Q: The target is a bacterial DUF4304 domain-containing protein, possibly a single domain of it: MPMLGDRGFSFDGSRTFRRSLSNGTIAQLVNFQLGQRSQEGRFTVNLGVFVLGELLSNPPAVTASNALEHHCSGPRRTRLGTMHPGLIPALANVPLVGALLGPKDVWWPFVEDQGRTDTSLRECLLLLERHGFAWLAQATPRGASDD

The starting minibinder is: DYDFDFDDNFDYSGYSPEERRRIRRYVRAQRRLARAAIRRFGVDVSEEEIDRALEEEVRKIVYEFKQRGGNYTADDYIRAMAYYGSYDDYFYYQ

In silico complex, binder last:
Amino acid sequence: MPMLGDRGFSFDGSRTFRRSLSNGTIAQLVNFQLGQRSQEGRFTVNLGVFVLGELLSNPPAVTASNALEHHCSGPRRTRLGTMHPGLIPALANVPLVGALLGPKDVWWPFVEDQGRTDTSLRECLLLLERHGFAWLAQATPRGASDD
Amino acid sequence: DYDFDFDDNFDYSGYSPEERRRIRRYVRAQRRLARAAIRRFGVDVSEEEIDRALEEEVRKIVYEFKQRGGNYTADDYIRAMAYYGSYDDYFYYQ
Repeated sequence: MPMLGDRGFSFDGSRTFRRSLSNGTIAQLVNFQLGQRSQEGRFTVNLGVFVLGELLSNPPAVTASNALEHHCSGPRRTRLGTMHPGLIPALANVPLVGALLGPKDVWWPFVEDQGRTDTSLRECLLLLERHGFAWLAQATPRGASDD
Repeated sequence: DYDFDFDDNFDYSGYSPEERRRIRRYVRAQRRLARAAIRRFGVDVSEEEIDRALEEEVRKIVYEFKQRGGNYTADDYIRAMAYYGSYDDYFYYQ
């Protein structure tokens, strides 16, 4: 399985992996979010592309090295769980039926059992490989360069 | 196995014992998830580096809480950390 480190991501010690682009003016983000209330005992994965200066509403201290998903513009952020195929993936484009049986925003179980948590993270990696990295590339401004 | 003692060396004034237990449960869950993600996602860091980074993140969170007077609930703390990553961002976007 391809690893995030091999793709140029680093981890901030908390919950966010970042890949720096275009001399530190752009960051691709993969971060983990623990669920609350109805999602307690679960987690999700946020994807984002931060572009320095794109959102003027951000605090001035936000940079590509400390950005989180909510610092990304709407078109440059999503949840990995929305890329999960659902019960019947072929129905995703069928009106009405796709909303009921197609892809949904998945939150993965996170329990003290290491085996269950490893299974959840393995599924996350499969979705990243199948869909997530392509989405990050599409959400990245054209002409961005590796750092 | 590193287990940062949330009650040690930090001022928790403004939280009831029940609220402190909720915060501690959240912090332990975040630590478990971070360690599992690092292991599965293949970042080459030592266990000591992971524990040090997590301890510093907790210290930062407690410091930010103290700077704001310590009158915020456990729900405020957990919402700030789970989504915004800090009290500063949580209140900036309110």

A: Every structure and binding effect described here is a prediction, and none comes from measurement.

Q: The first trial changes the binder's phenylalanine 41 to isoleucine, leucine 54 to phenylalanine and tyrosine 93 to proline. Which direction does predicted binding move?

A: Downward, so the starting sequence remains the working design. Phe41, on the binder's first helix, sits among target Leu4, Phe17, Phe32, Leu121, Leu125 and Leu128. Tyr93 hydrogen-bonds to target Asn58, which proline's side chain cannot do, while Leu54 only grazes the target. The variant has no reliable placement, so its new contacts are unknown.

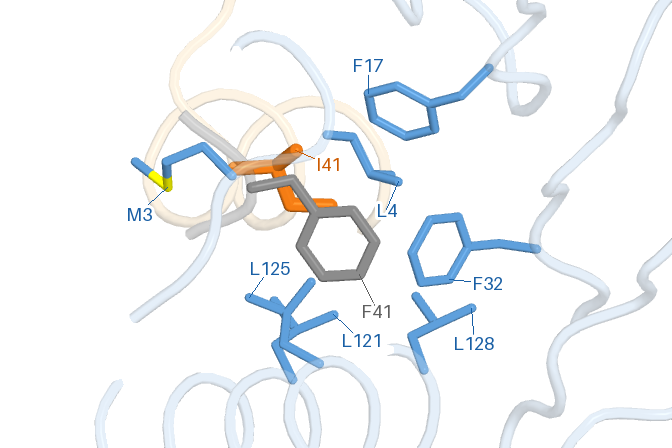
Phenylalanine 41 to isoleucine near target Leu4, Phe17 and Phe32, with the old side chain gray, the new orange and target residues blue. Only one of the repeated predictions is pictured each time, with dashes for its possible hydrogen bonds; the text goes by what most predictions agree on, which may be fewer bonds.

Q: Assume tyrosine 26 to valine, leucine 33 to phenylalanine and leucine 54 to serine. Is binding predicted to drop?

A: Yes, sharply, with no dependable bound structure. Binder Tyr26 rests on target Leu34, and Leu33 fits among target Phe32, Leu34, Phe43 and Phe110. Valine may fall short and phenylalanine may crowd its site, but the effects cannot be separated.

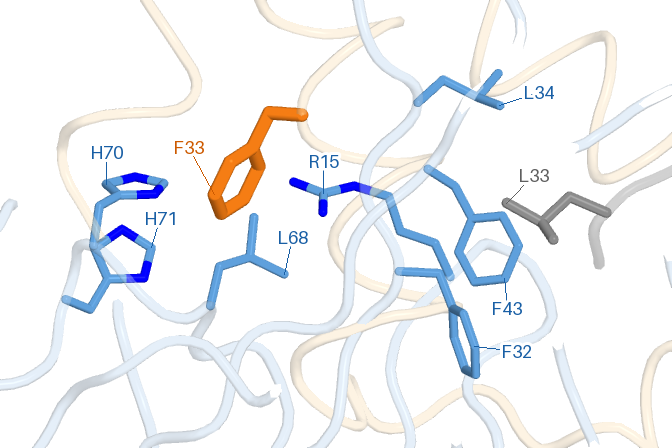
Leucine 33 to phenylalanine, overlaid on the earlier pose, near target Phe32, Leu34 and Phe43.

Q: Is a variant with alanine 29 to tyrosine, alanine 37 to tryptophan and arginine 79 to asparagine worth pursuing for binding?

A: No, it is predicted to bind far worse, and its position is uncertain. Binder Ala37 lies directly against target Phe17 and Phe32, where tryptophan plausibly has no room. Ala29 and Arg79 make only marginal contact beforehand.

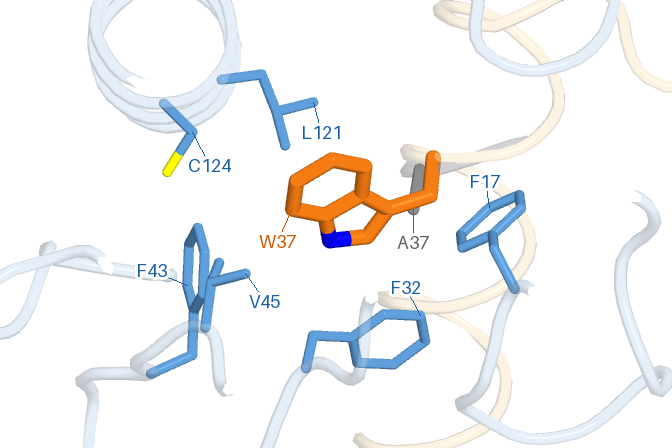
Alanine 37 to tryptophan near target Phe17, Phe32 and Phe43.

Q: Do alanine 29 to methionine, phenylalanine 41 to threonine and aspartate 89 to serine improve on the working design?

A: No, they are a large predicted step backward, leaving no trustworthy complex. Threonine is small and polar for the greasy pocket around binder position 41. Serine may also miss the hydrogen bonds that Asp89, on the fourth helix, makes to target His70 and His71.

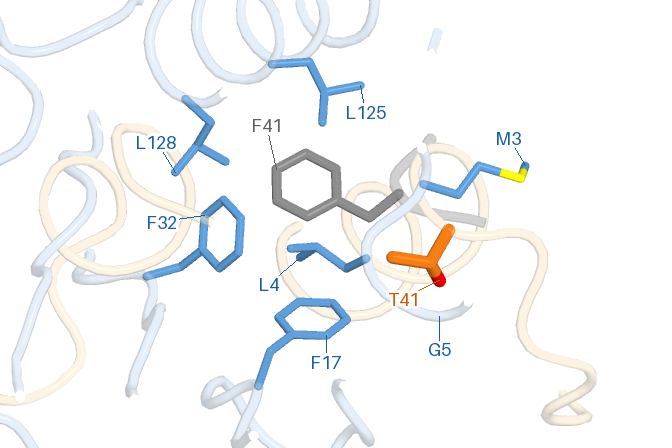
Phenylalanine 41 to threonine, overlaid on the earlier pose, near target Leu4, Phe17 and Leu125.

Q: Where does predicted binding go with alanine 34 to phenylalanine, alanine 36 to serine, valine 43 to alanine and leucine 54 to valine?

A: Steeply downward, without a settled binding position. Binder Ala34 touches target Phe11, and the loop residue Val43 covers target Phe11 and Phe17. Enlarging one and trimming the other could spoil the fit around those rings. Ala36 and Leu54 are peripheral.

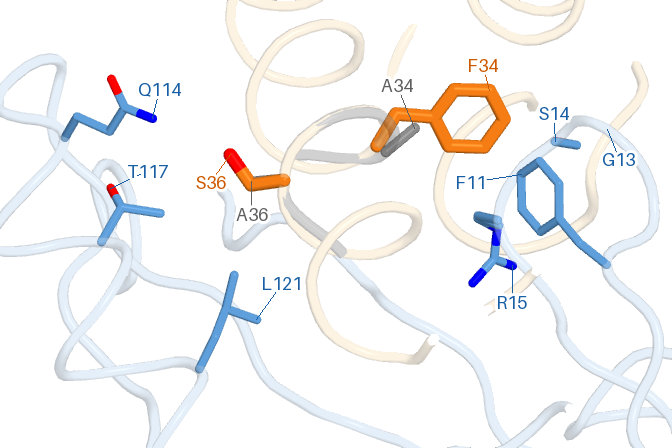
Alanine 34 to phenylalanine and alanine 36 to serine, with target Phe11, Ser14 and Thr117.

Q: Suppose phenylalanine 41 to methionine is the only replacement. Is binding predicted to fall?

A: Yes, a long way. Besides filling its pocket, binder Phe41 makes a backbone hydrogen bond to target Leu4. Methionine is hydrophobic too, but more flexible, and this design may depend on the rigid ring. With no credible placement for the variant, that remains an inference.

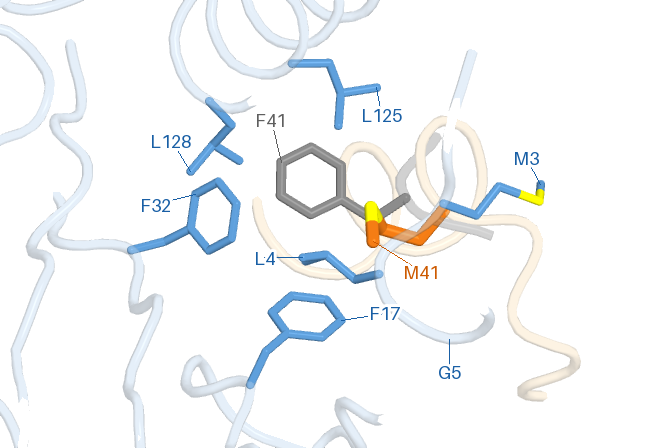
Phenylalanine 41 to methionine, overlaid on the earlier pose, near target Leu4, Phe32 and Leu128.

Q: Is it worth pursuing tyrosine 26 to aspartate, phenylalanine 41 to leucine and glycine 42 to tyrosine?

A: No, predicted binding is much worse and the docking is unresolved. Aspartate puts a charge where the binder meets target Leu34, and leucine removes the pocket's ring. Binder Gly42, in a loop skimming target Met3 and Gly5, may also need its flexibility.

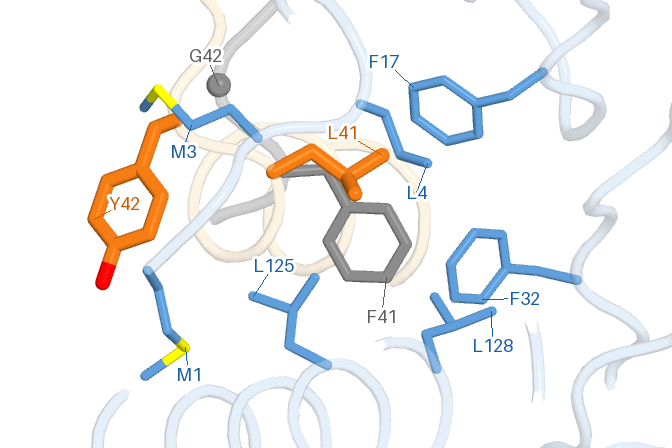
Phenylalanine 41 to leucine and glycine 42 to tyrosine, overlaid on the earlier pose, near target Met3, Leu4 and Phe17.

Q: Would glutamate 57 to glutamine, isoleucine 78 to tyrosine, alanine 82 to glutamate and tyrosine 93 to leucine be an improvement?

A: No, a big step backward is predicted, again without a reliable structure. Leucine cannot reproduce binder Tyr93's hydrogen bond to target Asn58. Ile78 and Ala82, on the third helix, both grow beside target Gln36, while Glu57 only brushes target Ser14. No single culprit can be identified.

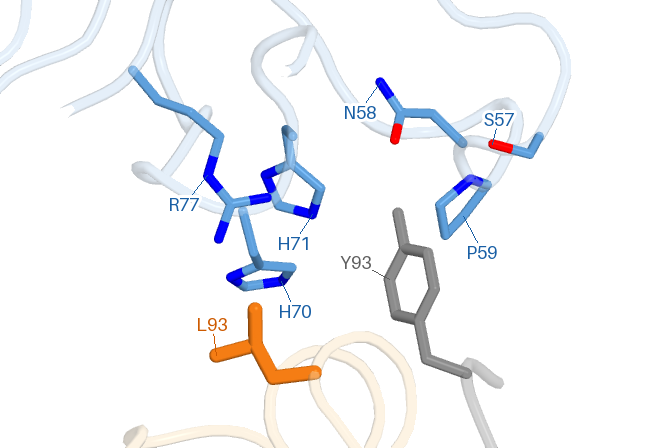
Tyrosine 93 to leucine, overlaid on the earlier pose, near target Asn58, Pro59 and His70.

Q: Which way does predicted binding move with arginine 40 to isoleucine, arginine 79 to alanine and aspartate 89 to glutamate?

A: Upward, and this becomes the working design. Binder Arg40 lies close to target Arg122, so neutral isoleucine plausibly relieves repulsion while keeping contact with target Leu121. Binder Ala79 gains a backbone hydrogen bond to target Gln36, and binder Arg39 forms a salt bridge with target Asp118. Glu89 loses the aspartate's hydrogen bonds to the target histidines, so not every replacement necessarily helps.

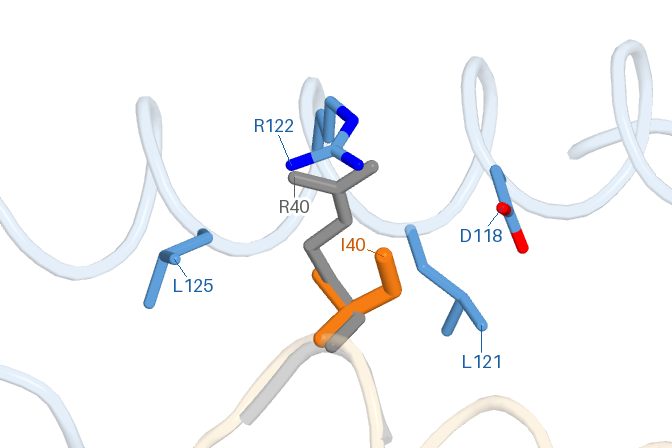
Arginine 40 to isoleucine near target Asp118, Leu121 and Arg122.

Q: Assume valine 45 to isoleucine, alanine 79 to arginine and tyrosine 93 to alanine. Does predicted binding drop?

A: Yes, it drops. Binder position 45 still meets target Phe11, but the restored Arg79 loses the bond to target Gln36. Ala93 gives up the tyrosine's hydrogen bond to target Asn58 and its contact with target Pro59, His70 and His71. Either loss could matter.

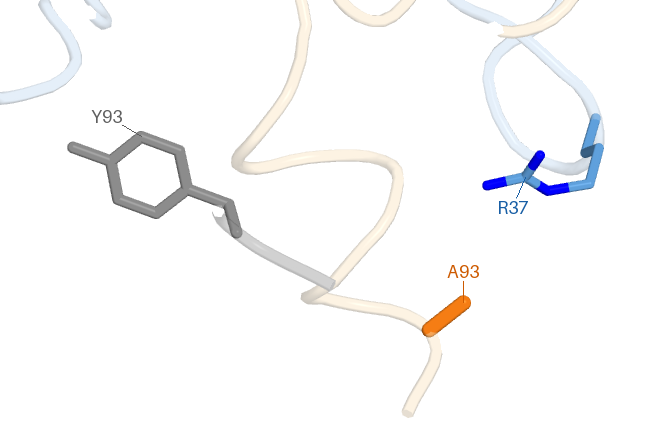
Tyrosine 93 to alanine, with the old binder overlaid on the new pose and target Arg37 drawn.

Q: Is alanine 53 to isoleucine worth pursuing?

A: No, it is predicted to bind worse. Both side chains, on the binder's second helix, touch target Gly13. Although some contacts appear elsewhere, binder Val43 leaves target Phe11 and binder Leu54 leaves target Ser14. Extra bulk against the target's loop may shift the neighbors.

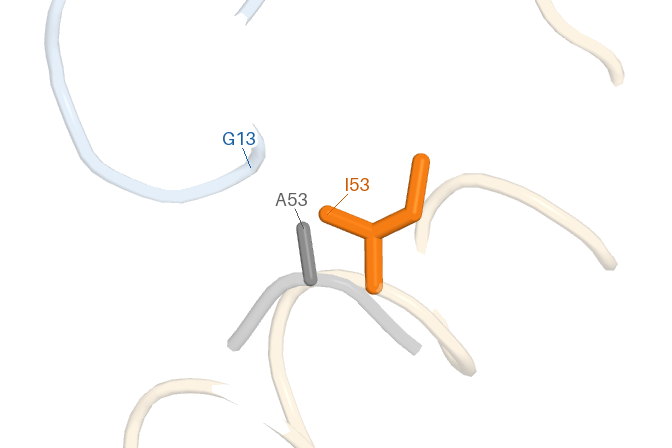
Alanine 53 to isoleucine beside target Gly13.

Q: Do arginine 25 to alanine, glutamate 49 to arginine and tyrosine 84 to histidine improve on the working design?

A: No, the predictions are roughly equal, and the replacements are not kept. Binder Arg25's salt bridge to target Glu40 disappears, His84 touches target His70 more lightly than tyrosine does, and position 49 stays marginal. These contacts may be dispensable, or the effects may cancel.

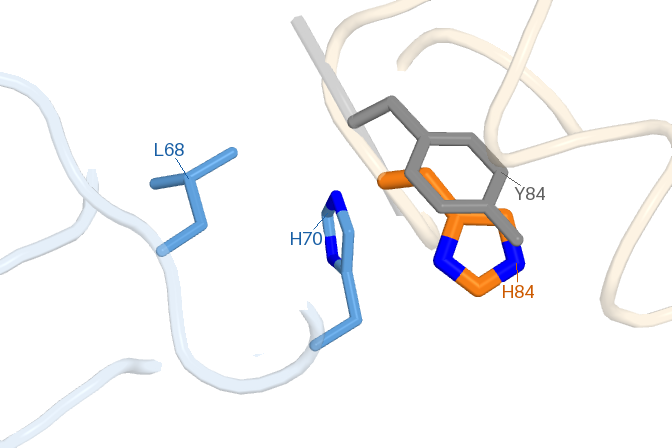
Tyrosine 84 to histidine near target Leu68 and His70.

Q: In which direction does alanine 34 to leucine move predicted binding?

A: Far downward. Binder Ala34 nestles against target Phe11 and Ser14. Leucine keeps Phe11 but trades Ser14 for Arg15, and binder Gln30 loses its hydrogen bond to the target's Ser14 backbone. Together with the earlier trial containing phenylalanine here, this suggests a space suited to a small side chain.

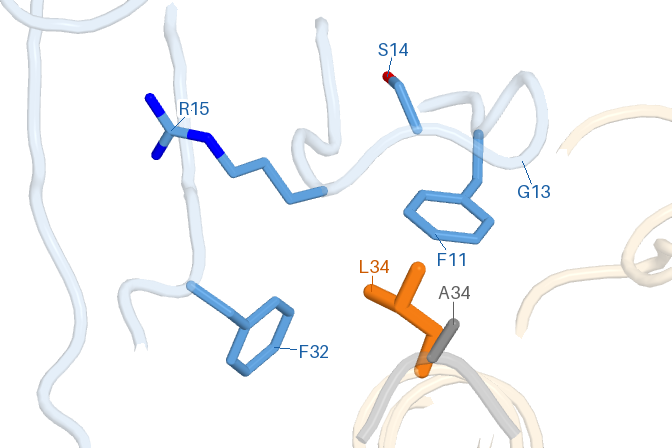
Alanine 34 to leucine near target Phe11, Ser14 and Arg15.

Q: Suppose arginine 32 to tyrosine is introduced. Is binding predicted to drop?

A: No, it is predicted to rise, giving a new working design. Binder Arg32 lies against target Phe110 and Glu112. Tyrosine keeps both, reaches target Asp113 and Thr117, and hydrogen-bonds to the backbone of target Asp113 and Gln114. A ring with a polar tip seems well matched to this loop, even though binder Ala79's bond to target Gln36 lapses.

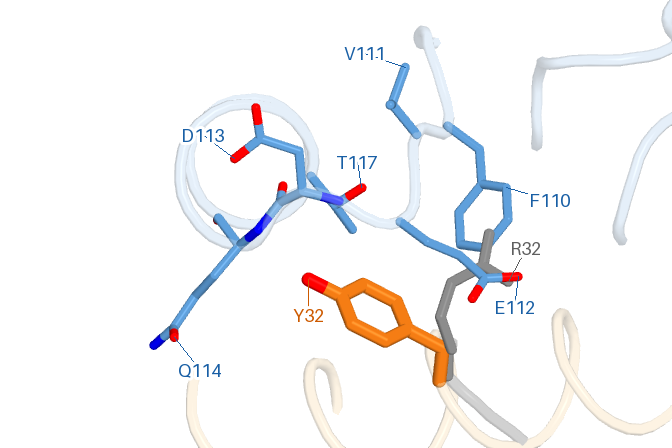
Arginine 32 to tyrosine near target Phe110, Asp113 and Gln114.

Q: Is a variant with leucine 33 to tryptophan, alanine 36 to arginine, arginine 39 to lysine and isoleucine 78 to leucine worth pursuing?

A: No, predicted binding is worse. Binder Trp33 reaches target Phe11 but loses target Leu34 and Phe43. Arg36 takes over the salt bridge to target Asp118 from position 39, and Leu78 makes no lasting contact. Binder Ala37 also leaves target Phe17, and Tyr32 loses its bond to target Asp113, perhaps because the larger residues displace the helix.

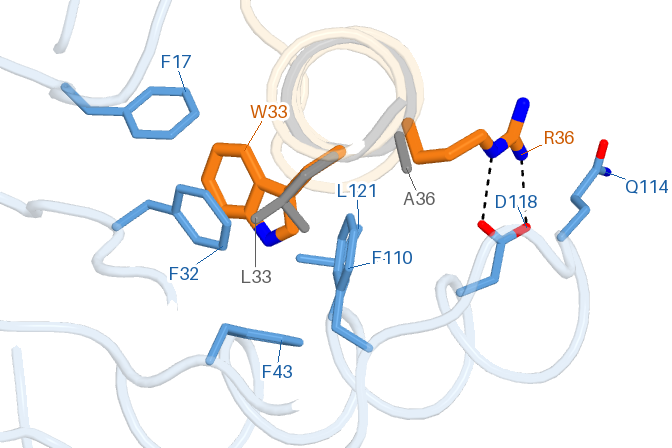
Leucine 33 to tryptophan and alanine 36 to arginine near target Phe32, Phe110 and Asp118.

Q: Is isoleucine 40 to alanine an improvement on the working design?

A: No, it is a predicted step backward. Binder Ile40 touches target Asp118, Leu121 and Arg122, whereas alanine reaches only Leu121. The salt bridge from binder Glu57 to target Arg15 also goes. Reduced contact probably costs something in this setting.

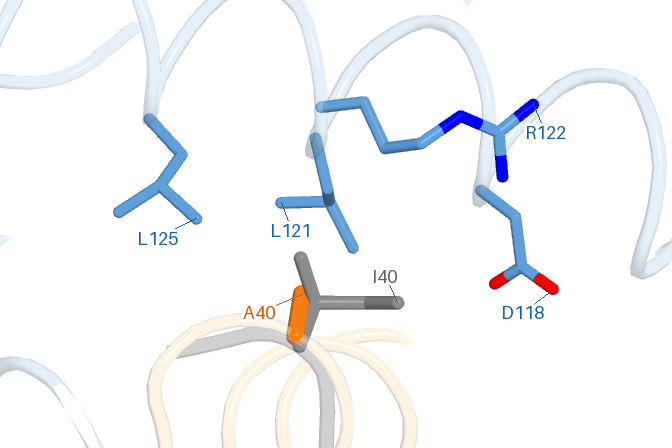
Isoleucine 40 to alanine near target Asp118, Leu121 and Arg122.

Q: Where does predicted binding go with arginine 35 to isoleucine, isoleucine 40 to alanine, phenylalanine 41 to methionine and methionine 81 to phenylalanine?

A: Upward, and all are carried into the working design. Binder Met41 keeps the backbone bond to target Leu4 and fills much the same pocket, while Ala40 touches only target Leu121. Position 35 has no stable target contact before or after, and Phe81 keeps a backbone bond to target Arg15. New hydrogen bonds join binder Tyr26 to target Gly35 and binder Gln30 to target Arg15.

Ala40 and Met41 each fare worse alone in earlier designs, so their effects evidently depend on their surroundings. The contacts do not explain the reversal.

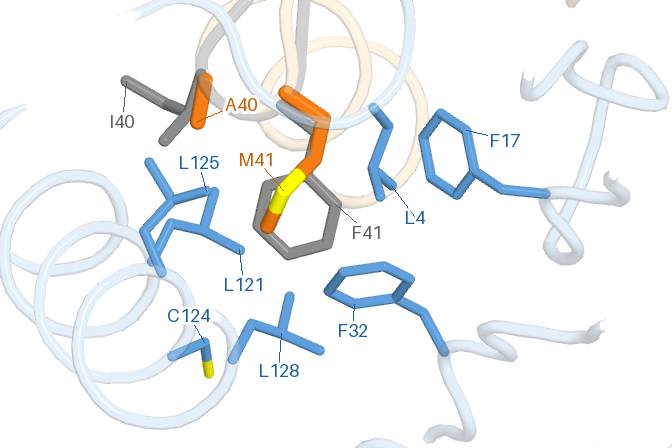
Phenylalanine 41 to methionine and isoleucine 40 to alanine near target Leu4, Phe17, Leu121 and Leu125.

Q: Assume alanine 29 to leucine. Is binding predicted to fall?

A: No, it stays about level, and alanine is retained. Binder position 29 keeps target Phe110 and exchanges target Leu34 for Glu112. Binder Asp76 gains a salt bridge to target Arg37, but the newly gained hydrogen bonds of Tyr26 and Gln30 are lost or redirected. The changes may offset each other.

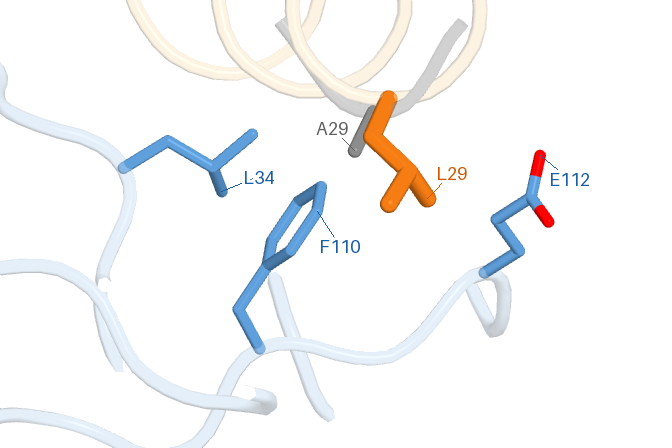
Alanine 29 to leucine near target Leu34, Phe110 and Glu112.

Q: Which design is best overall?

A: The one from trial 17, predicted to bind far better than the start, with a confidently modelled interface. It carries Tyr32, Ile35, Ala40, Met41, Ala79, Phe81 and Glu89: DYDFDFDDNFDYSGYSPEERRRIRRYVRAQRYLAIAAIRAMGVDVSEEEIDRALEEEVRKIVYEFKQRGGNYTADDYIAAFAYYGSYDEYFYYQ

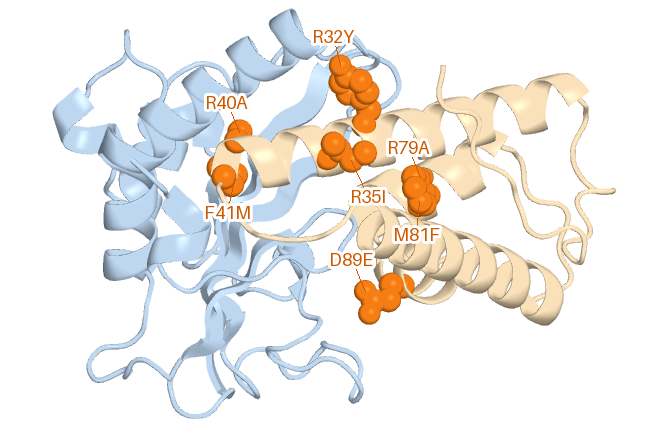
The final complex, with the target pale blue, the binder pale orange and side chains differing from the start as orange spheres.

Q: What does this target want from a binder?

A: The predictions favor a first helix fitted closely to the target's hydrophobic surface. That means leucine at binder position 33, small residues at 34 and 37, and a large hydrophobic side chain at 41, in the pocket lined by target Leu4, Phe17 and Leu125. Phenylalanine serves there, while methionine succeeds only alongside other replacements. Tyrosine at 32 is the clearest individual gain, combining packing with hydrogen bonds to the target's backbone. Position 40 appears to suit an uncharged residue beside target Arg122.

Around that core, the best model uses binder Gln30 and Glu57 to engage target Ser14 and Arg15, and binder Glu89 and Tyr93 to engage target His70 and His71. The predictions argue against added bulk at 34 and 53. Less certainly, because those replacements come in groups, they disfavor large rings at 33 and 37, a small polar residue at 41 and the loss of Tyr93.